A nanobody against a Variovorax DUF2591 domain-containing protein

The surface that the nanobody covered on this Variovorax DUF2591 domain-containing protein centred on a β-strand with backbone groups available for hydrogen bonding. Beside it lay a helix bearing acidic and hydrophobic side chains, and loops completed the site. All structures here were computed, and every effect on binding is a prediction drawn from them rather than a measurement.

Target sequence: MKTSELGGQVLHDWIAKALGEAPGTAYSTSWPGFDHLIEREAIHVAPMPGKGGVWCAIVVGRPGGRLPEGRGPWQEGPNPRIAVGRAIVAARYGSEIQDS

Starting nanobody: EVQLVESGGGLVQPGGSLRLSCAASGFTLSSYTMSWVRQAPGKGLEWIGRITRGGTAYYNPSLKSLVTISRDNSKNTLYLQMNSLRAEDTATYYCAKAKYEDDSDESYGVFYDYWGQGTTVTVSS

Predicted complex (target, then binder):
Amino acid sequence: MKTSELGGQVLHDWIAKALGEAPGTAYSTSWPGFDHLIEREAIHVAPMPGKGGVWCAIVVGRPGGRLPEGRGPWQEGPNPRIAVGRAIVAARYGSEIQDS
Amino acid sequence: EVQLVESGGGLVQPGGSLRLSCAASGFTLSSYTMSWVRQAPGKGLEWIGRITRGGTAYYNPSLKSLVTISRDNSKNTLYLQMNSLRAEDTATYYCAKAKYEDDSDESYGVFYDYWGQGTTVTVSS
Repeated sequence: MKTSELGGQVLHDWIAKALGEAPGTAYSTSWPGFDHLIEREAIHVAPMPGKGGVWCAIVVGRPGGRLPEGRGPWQEGPNPRIAVGRAIVAARYGSEIQDS
Repeated sequence: EVQLVESGGGLVQPGGSLRLSCAASGFTLSSYTMSWVRQAPGKGLEWIGRITRGGTAYYNPSLKSLVTISRDNSKNTLYLQMNSLRAEDTATYYCAKAKYEDDSDESYGVFYDYWGQGTTVTVSS
């Protein structure tokens, strides 16, 4: 399945896997430590200029960070949490993910 | 009300230089990390650089030799100086305000909450 299409509980489970966290957090609606994670993993996140209701994000990466640099296009989402969540999954697992 | 107004764009020859301005209102510019970001036609966002609350500037390594970010706190204005412009520098240039007053020198992530309308730079021979 395409990372750019992840949402809901499926997205939450992939985010938890990518971060090494136990499942159960509904990241797309509430993400404890979201702002700290953005700094820690060198994530850029922004509203899309000129495109209302769309957010974009990418993992830039840093020395000592836990996530690799995102190589694909900036990920998009209807809110910053979904955009960042997709960016994290894309950085770790790519634009296509396997169901195992 | 927070507002950011970019200006100074226009048509410029390859090899030329241009200084863009970003006039801020509704907040004290020097209390926040401020960034310049650009978007070429049909392309994704590209971060140019930022200036921290303390006045230290950090740049995209691919652009570092071509750009300088500065500010004038008495005018509440951010600047982007660009030199040796090339056709690939054609883009809409935005200034952006970081959401938080986090002035760490090790700040690598950026969450933007406000953009200007953008100013368009066209580099054409």

Residues are numbered sequentially along each chain, without an antibody numbering scheme. At the start, Val110 and Tyr112 of the binder's CDR3 loop paired with the backbone of the target strand, while residues 107 to 109 hydrogen-bonded to target Glu39. The binder's framework added contacts through Leu45, Trp47, Tyr94 and Trp115. A script chose the substitutions, all in the binder, and applied them to the best design so far.

Variant 1. Tyr100His and Tyr112Asp were made together in CDR3. Tyr100 had no lasting target contact, whereas Tyr112 paired with the backbone of target Val45 and rested against Ala46. Predicted binding strength seemed lower than for the starting design, which was retained. The variant could not be placed reliably on the target. Losing the ring over the strand was a plausible cost, although the substitutions were not tested separately.

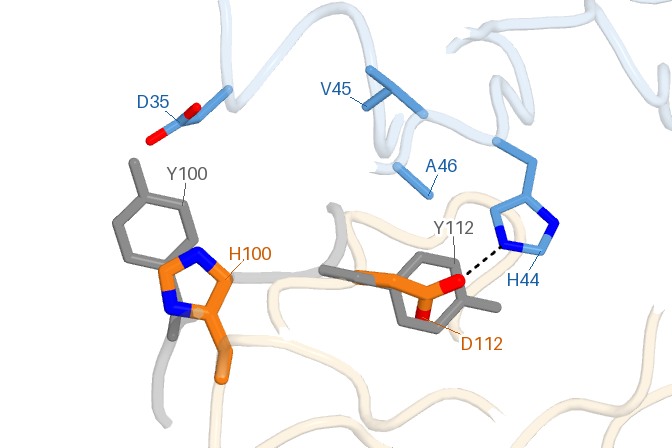
Tyr112Asp and Tyr100His are shown with target Asp35, His44, Val45 and Ala46, with old side chains in gray, new ones in orange and target residues in blue. Each close-up shows one of several predicted models, with close polar atoms joined by dashes; the text goes by what most predictions agree on, which may be fewer bonds.

Variant 2. Ser107Arg and Tyr108Trp altered adjacent CDR3 residues. Ser107 had hydrogen-bonded to target Glu39; Tyr108 had made backbone hydrogen bonds to target Glu39 and His44 and lain against Ala42 and Arg62. Predicted affinity went up, and both substitutions were carried forward. Trp108 kept the tyrosine's contacts and also reached target Pro63, while Arg107 only grazed Glu39. The larger ring probably covered the loop surface better, though the gain belonged to the pair.

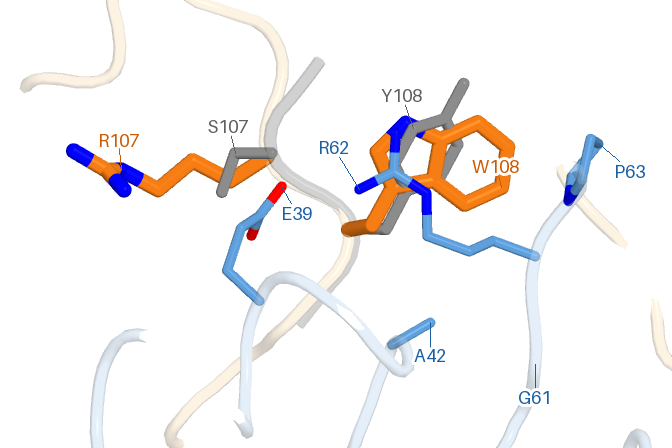
Tyr108Trp and Ser107Arg are shown with target Glu39, Ala42, Arg62 and Pro63.

Variant 3. Arg107Gln was combined with Tyr112Arg. Arg107 had brushed target Glu39. Tyr112, besides pairing with the strand, now lay against target His44, Ala46 and Trp74 and hydrogen-bonded to His44. The consequence for modelled binding was a sharp worsening, and neither change was kept. No dependable bound arrangement emerged. A flexible, charged chain may have been a poor replacement for a ring on this partly aromatic patch.

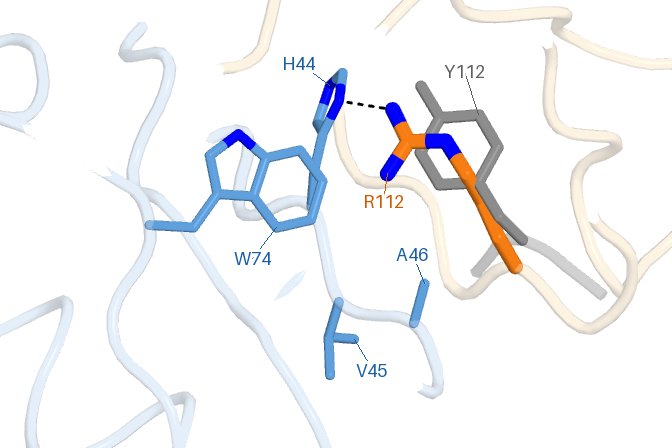
Tyr112Arg is shown with target His44, Val45, Ala46 and Trp74.

Variant 4. Phe111Tyr added a hydroxyl to a CDR3 ring that had contacted target Ile38 and Val45. Computed binding strength seemed higher than for the best design so far, and the substitution was adopted. Tyr111 lay against Phe34 and Ile38 of the target helix and hydrogen-bonded to Asp35. Tyrosine apparently suited the helix's mixed character, offering a ring to its hydrophobic residues and a donor to its carboxylate.

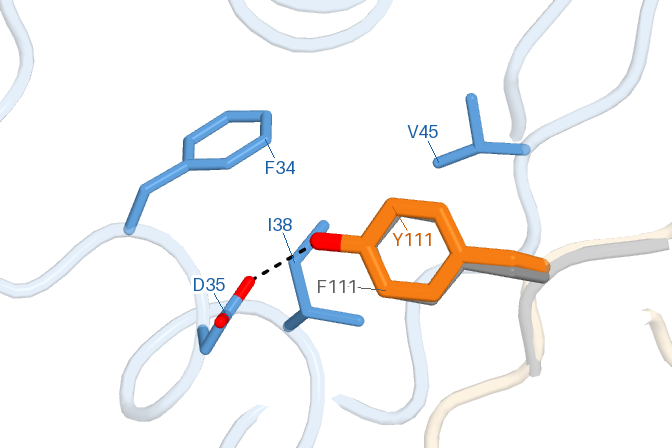
Phe111Tyr is shown with target Phe34, Asp35, Ile38 and Val45.

Variant 5. Ser35Gln in CDR1 accompanied Val110His in CDR3. Ser35 had scarcely reached target His44, while Val110 had leaned on it and paired with the backbone of target Ile43 and Val45. Predicted affinity went down, and the variant was dropped. His110 preserved the pairing but lost the His44 contact, and binder Tyr112 no longer rested on target Ala46. Gln35 skimmed target His44 and Trp74, and binder Arg107 gained a salt bridge to target Glu39. Looser packing along the strand may have outweighed that gain.

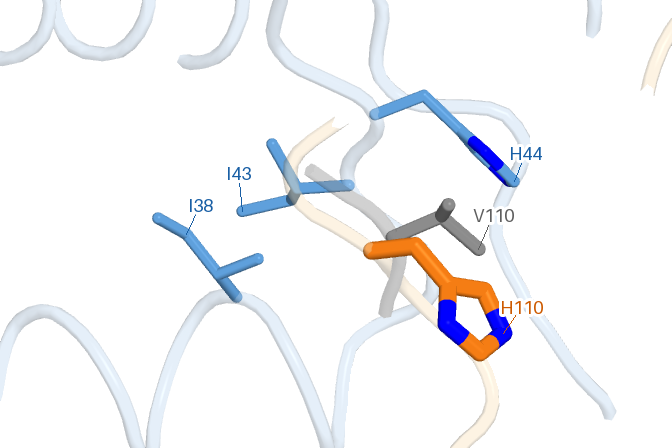
Val110His is shown with target Ile38, Ile43 and His44.

Variant 6. Ala98Pro changed a CDR3 residue without persistent target contact, and Tyr111Phe removed the hydroxyl from the ring that had engaged target Phe34, Asp35 and Ile38. With this pair, modelled binding worsened, so Ala98 and Tyr111 stayed. Phe111 contacted target Val45 and Trp55 instead, without the Asp35 bond. In the framework, Val37 gained contact with target Trp74, and Trp47 lost target His44. The result agreed with a useful role for the hydroxyl, although the proline could also have contributed.

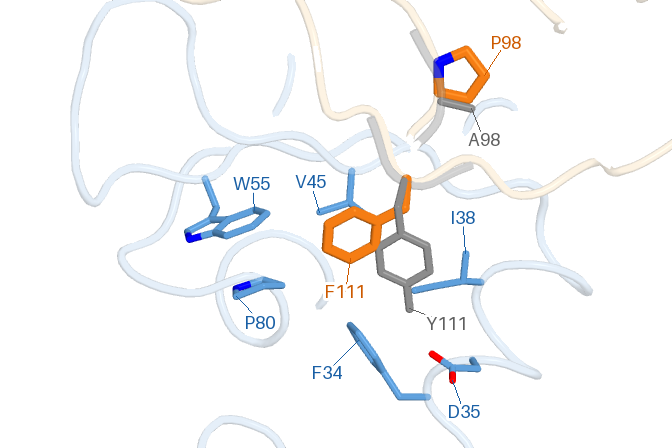
Tyr111Phe and Ala98Pro are shown with target Phe34, Asp35, Ile38, Val45 and Trp55.

Variant 7. Gly109Val placed a branched side chain on a CDR3 residue that had made a backbone hydrogen bond to target Glu39. Predicted binding strength seemed far lower than for the best design so far, and glycine was retained. The variant's position on the target was uncertain. The loop probably needed either glycine's small size or its backbone freedom where it passed the helix.

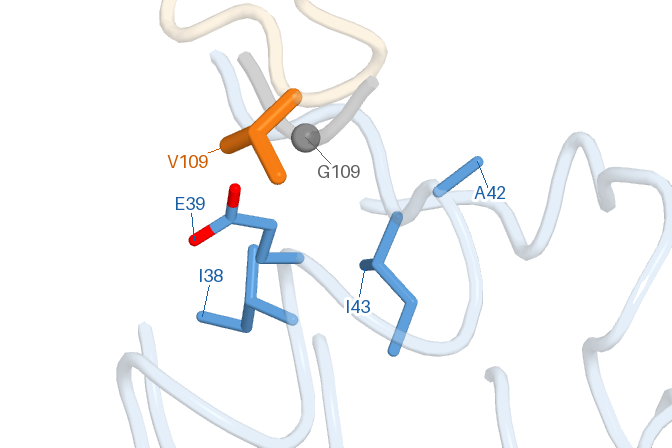
Gly109Val is shown with target Ile38, Glu39, Ala42 and Ile43.

Variant 8. Arg50Lys in CDR2 was paired with Gly109Asp. Arg50 had lightly touched target His44 and Val60, and Gly109 had bonded to target Glu39. Predicted affinity went down steeply, and both changes were discarded. No trustworthy complex was obtained. Aspartate might have been repelled by Glu39, but the result with neutral valine suggested that losing glycine was reason enough.

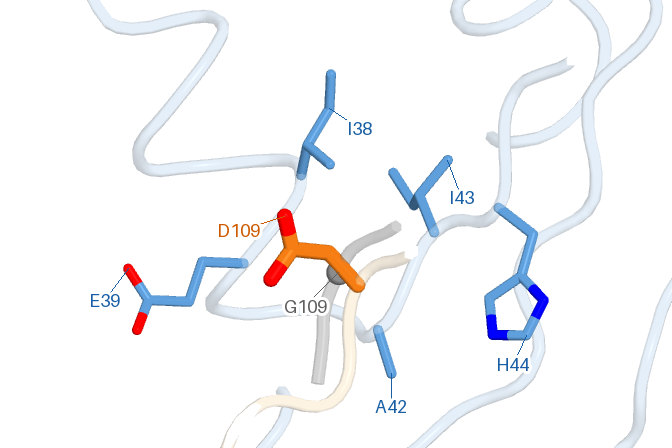
Gly109Asp is shown with target Ile38, Glu39, Ala42, Ile43 and His44.

Variant 9. Ser35Arg and Gly109Arg replaced the serine at the fringe of target His44 and the glycine bonded to target Glu39. Their joint consequence was much weaker computed binding, and neither was kept. The bound arrangement was too uncertain to assign contacts. Size or backbone shape at position 109 seemed a likelier cause than charge, though Arg35 may have added a cost.

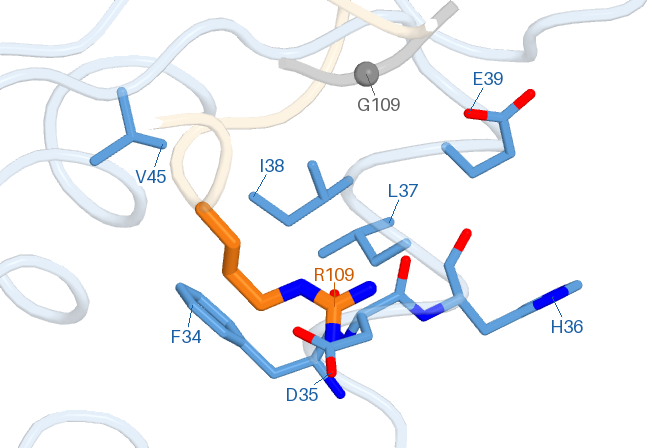
Gly109Arg is shown with the variant laid onto the earlier design's pose, alongside target Phe34, Asp35, Ile38, Glu39 and Val45.

Variant 10. Arg107Asn came with Tyr112Trp. Arg107 had grazed target Glu39, and Tyr112 had covered target His44 and Ala46 while hydrogen-bonding to His44 and the Val45 backbone. Modelled binding strength seemed much lower than for the best design so far, which stood. Asn107 made no stable contact, but Trp112 reproduced the tyrosine's interactions. The contacts did not explain so large a loss.

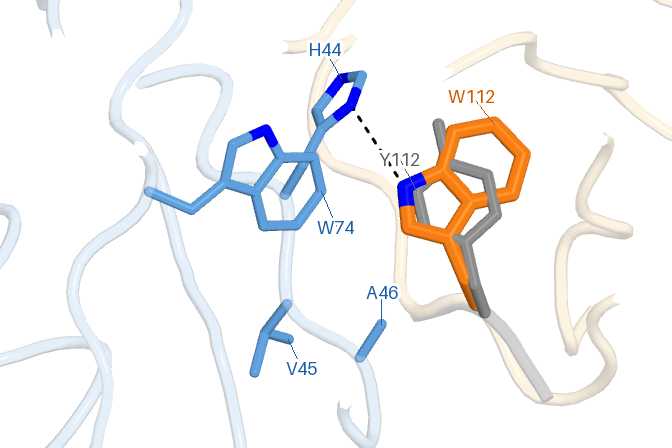
Tyr112Trp is shown with target His44, Val45, Ala46 and Trp74.

Variant 11. Tyr112Trp was next combined with Glu106Lys, also in CDR3. Tyr112 had sat on the target strand as before, and Glu106 had made marginal contact with target Glu39. Predicted affinity fell sharply, and the variant was set aside. Lys106 had no regular partner, Trp112 kept the strand contacts, and framework Pro61 gained contact with target Glu69. Tryptophan was common to this variant and the previous one, so its bulk may have fitted poorly, but neither isolated it.

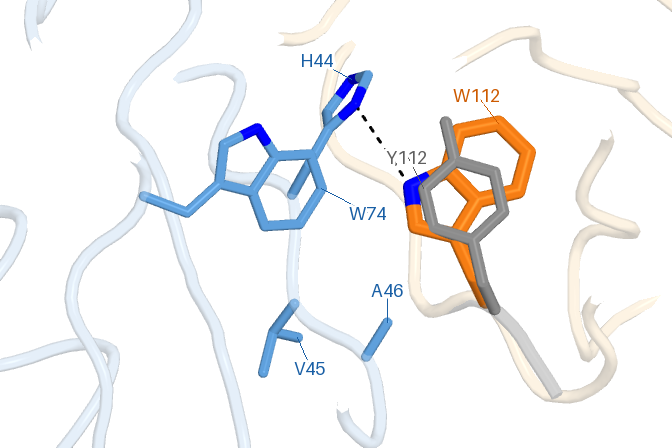
Tyr112Trp is shown beside target His44, Val45, Ala46 and Trp74.

Variant 12. Trp108Leu replaced the residue that had spanned target Ala42, Arg62 and Pro63 and made backbone hydrogen bonds to Glu39 and His44. This substitution alone greatly worsened predicted binding, and tryptophan stayed. Leu108 lost the Pro63 contact and the Glu39 bond, although binder Arg107 settled against Glu39. The broad indole probably both covered the target loop and helped position the CDR3 backbone.

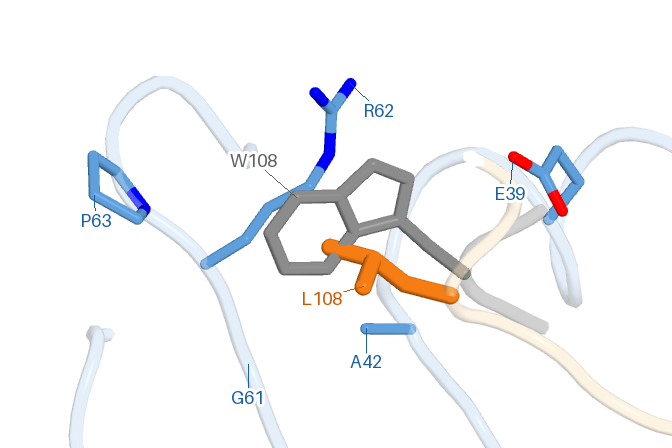
Trp108Leu is shown with target Glu39, Ala42, Arg62 and Pro63.

Variant 13. Lys99Ala and Asp103Pro changed CDR3 residues that had no sustained contact with the target. Computed binding strength seemed far higher than for the best design so far, and both were carried forward. Neither new residue steadily engaged the target, so direct contacts offered no explanation. Proline restricts the backbone, and the pair may have favored the loop's bound shape, but their separate contributions remained unknown.

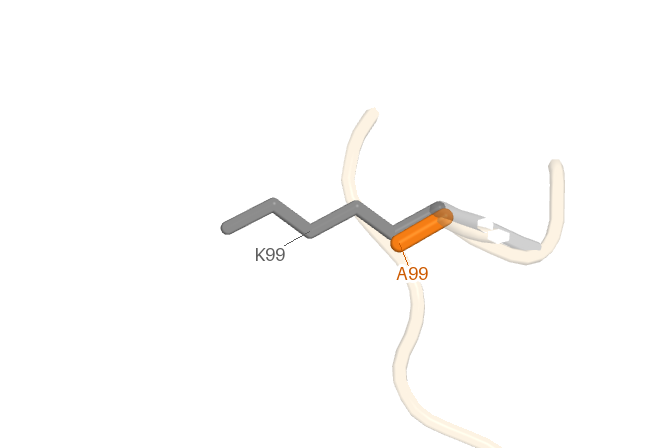
Lys99Ala is shown with no target residue near enough to be drawn.

Variant 14. Ser35His was made with Trp108Tyr. Ser35 had just reached target His44, and Trp108 had covered target Ala42, Arg62 and Pro63. Predicted affinity dropped a long way, and the pair was rejected. His35 still only brushed His44, while Tyr108 lost the Pro63 contact and the backbone bond to His44. As with leucine, the smaller side chain seemed to cover too little of the target loop, though His35 may have shared responsibility.

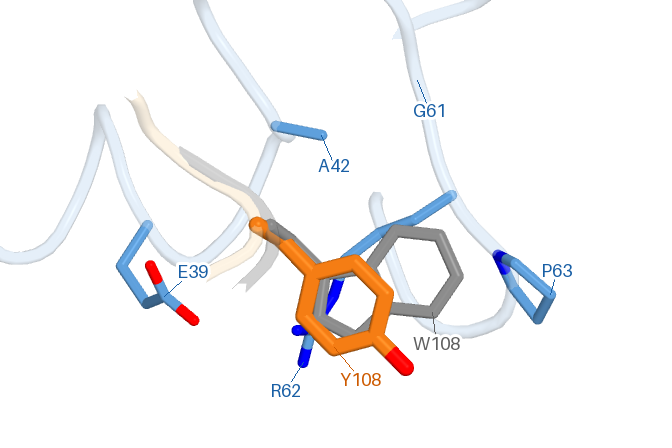
Trp108Tyr is shown with target Glu39, Ala42, Arg62 and Pro63.

Variant 15. Arg50Tyr accompanied Tyr112Met. Arg50 had skimmed target His44 and Val60; Tyr112 had contacted target His44, Ala46 and Trp74. The modelled consequence was far poorer binding, and neither substitution was retained. Tyr50 pressed against target His44, and Met112 kept the strand pairing but lost the His44 hydrogen bond and the Trp74 contact. Binder Trp47 also lost His44, and binder Trp108 and Gly109 lost their backbone bonds to target Glu39. Either change could have disturbed the seating of the loop.

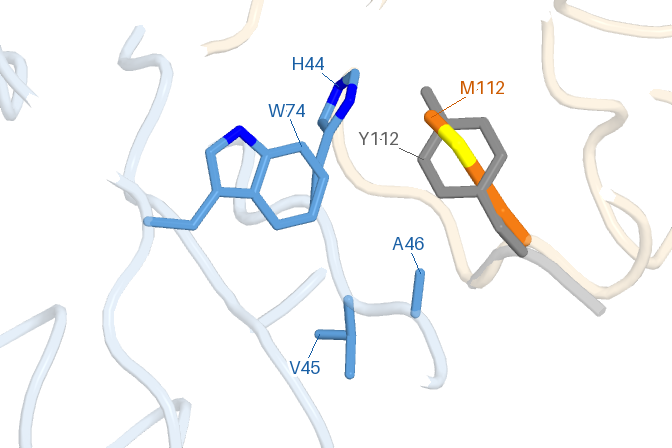
Tyr112Met is shown with target His44, Val45, Ala46 and Trp74.

Variant 16. Gly109Arg alone replaced the glycine whose backbone had bonded to target Glu39. Predicted binding strength seemed far below that of the best design so far, and glycine remained. Yet Arg109 kept that bond, lay against target Ile38 and Glu39, and formed a salt bridge with Glu39, while framework Leu45 lost contact with target Cys56. The local contacts did not explain the decline. Together with the valine and aspartate variants, it suggested that a side chain here strained the loop.

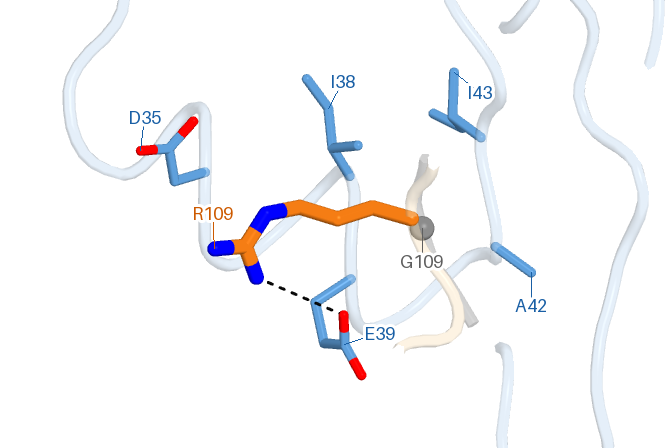
Gly109Arg is shown with target Asp35, Ile38, Glu39, Ala42 and Ile43.

The best design overall was variant 13, which carried Lys99Ala, Asp103Pro, Ser107Arg, Tyr108Trp and Phe111Tyr. It was predicted to bind far better than the starting nanobody, and its interface was modelled with confidence.

Final sequence: EVQLVESGGGLVQPGGSLRLSCAASGFTLSSYTMSWVRQAPGKGLEWIGRITRGGTAYYNPSLKSLVTISRDNSKNTLYLQMNSLRAEDTATYYCAKAAYEDPSDERWGVYYDYWGQGTTVTVSS

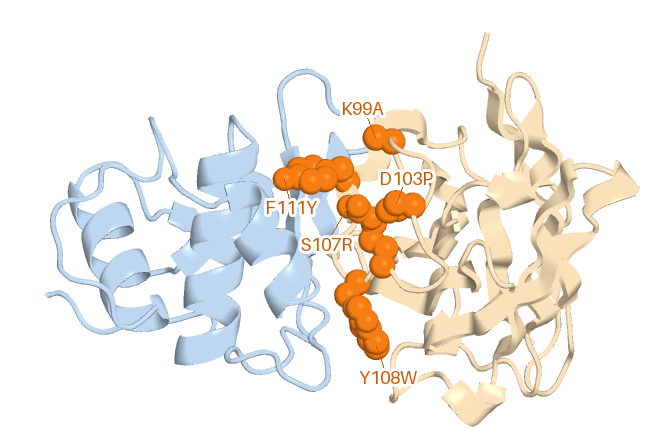
The whole final complex is shown with the target in pale blue, the binder in pale orange and the side chains that differ from the start as orange spheres.

The predictions favored a binder whose residues 108 to 112 hydrogen-bonded along the target strand and to Glu39. They preferred tryptophan at 108 to span target Ala42, Arg62 and Pro63, glycine at 109, and tyrosine at 111 to join helix packing with a bond to target Asp35. On the evidence of paired substitutions only, they also preferred compact valine at 110 against target His44, and tyrosine at 112 over target His44, Ala46 and Trp74. Framework Leu45, Trp47, Pro61, Tyr94 and Trp115 completed the interface but were never varied, and Ala99 with Pro103 helped without lasting target contact. The predictions argued against side chains at 109, smaller residues at 108, and charged, flexible or bulkier replacements at 112. An added salt bridge to target Glu39 did not rescue either variant that gained one.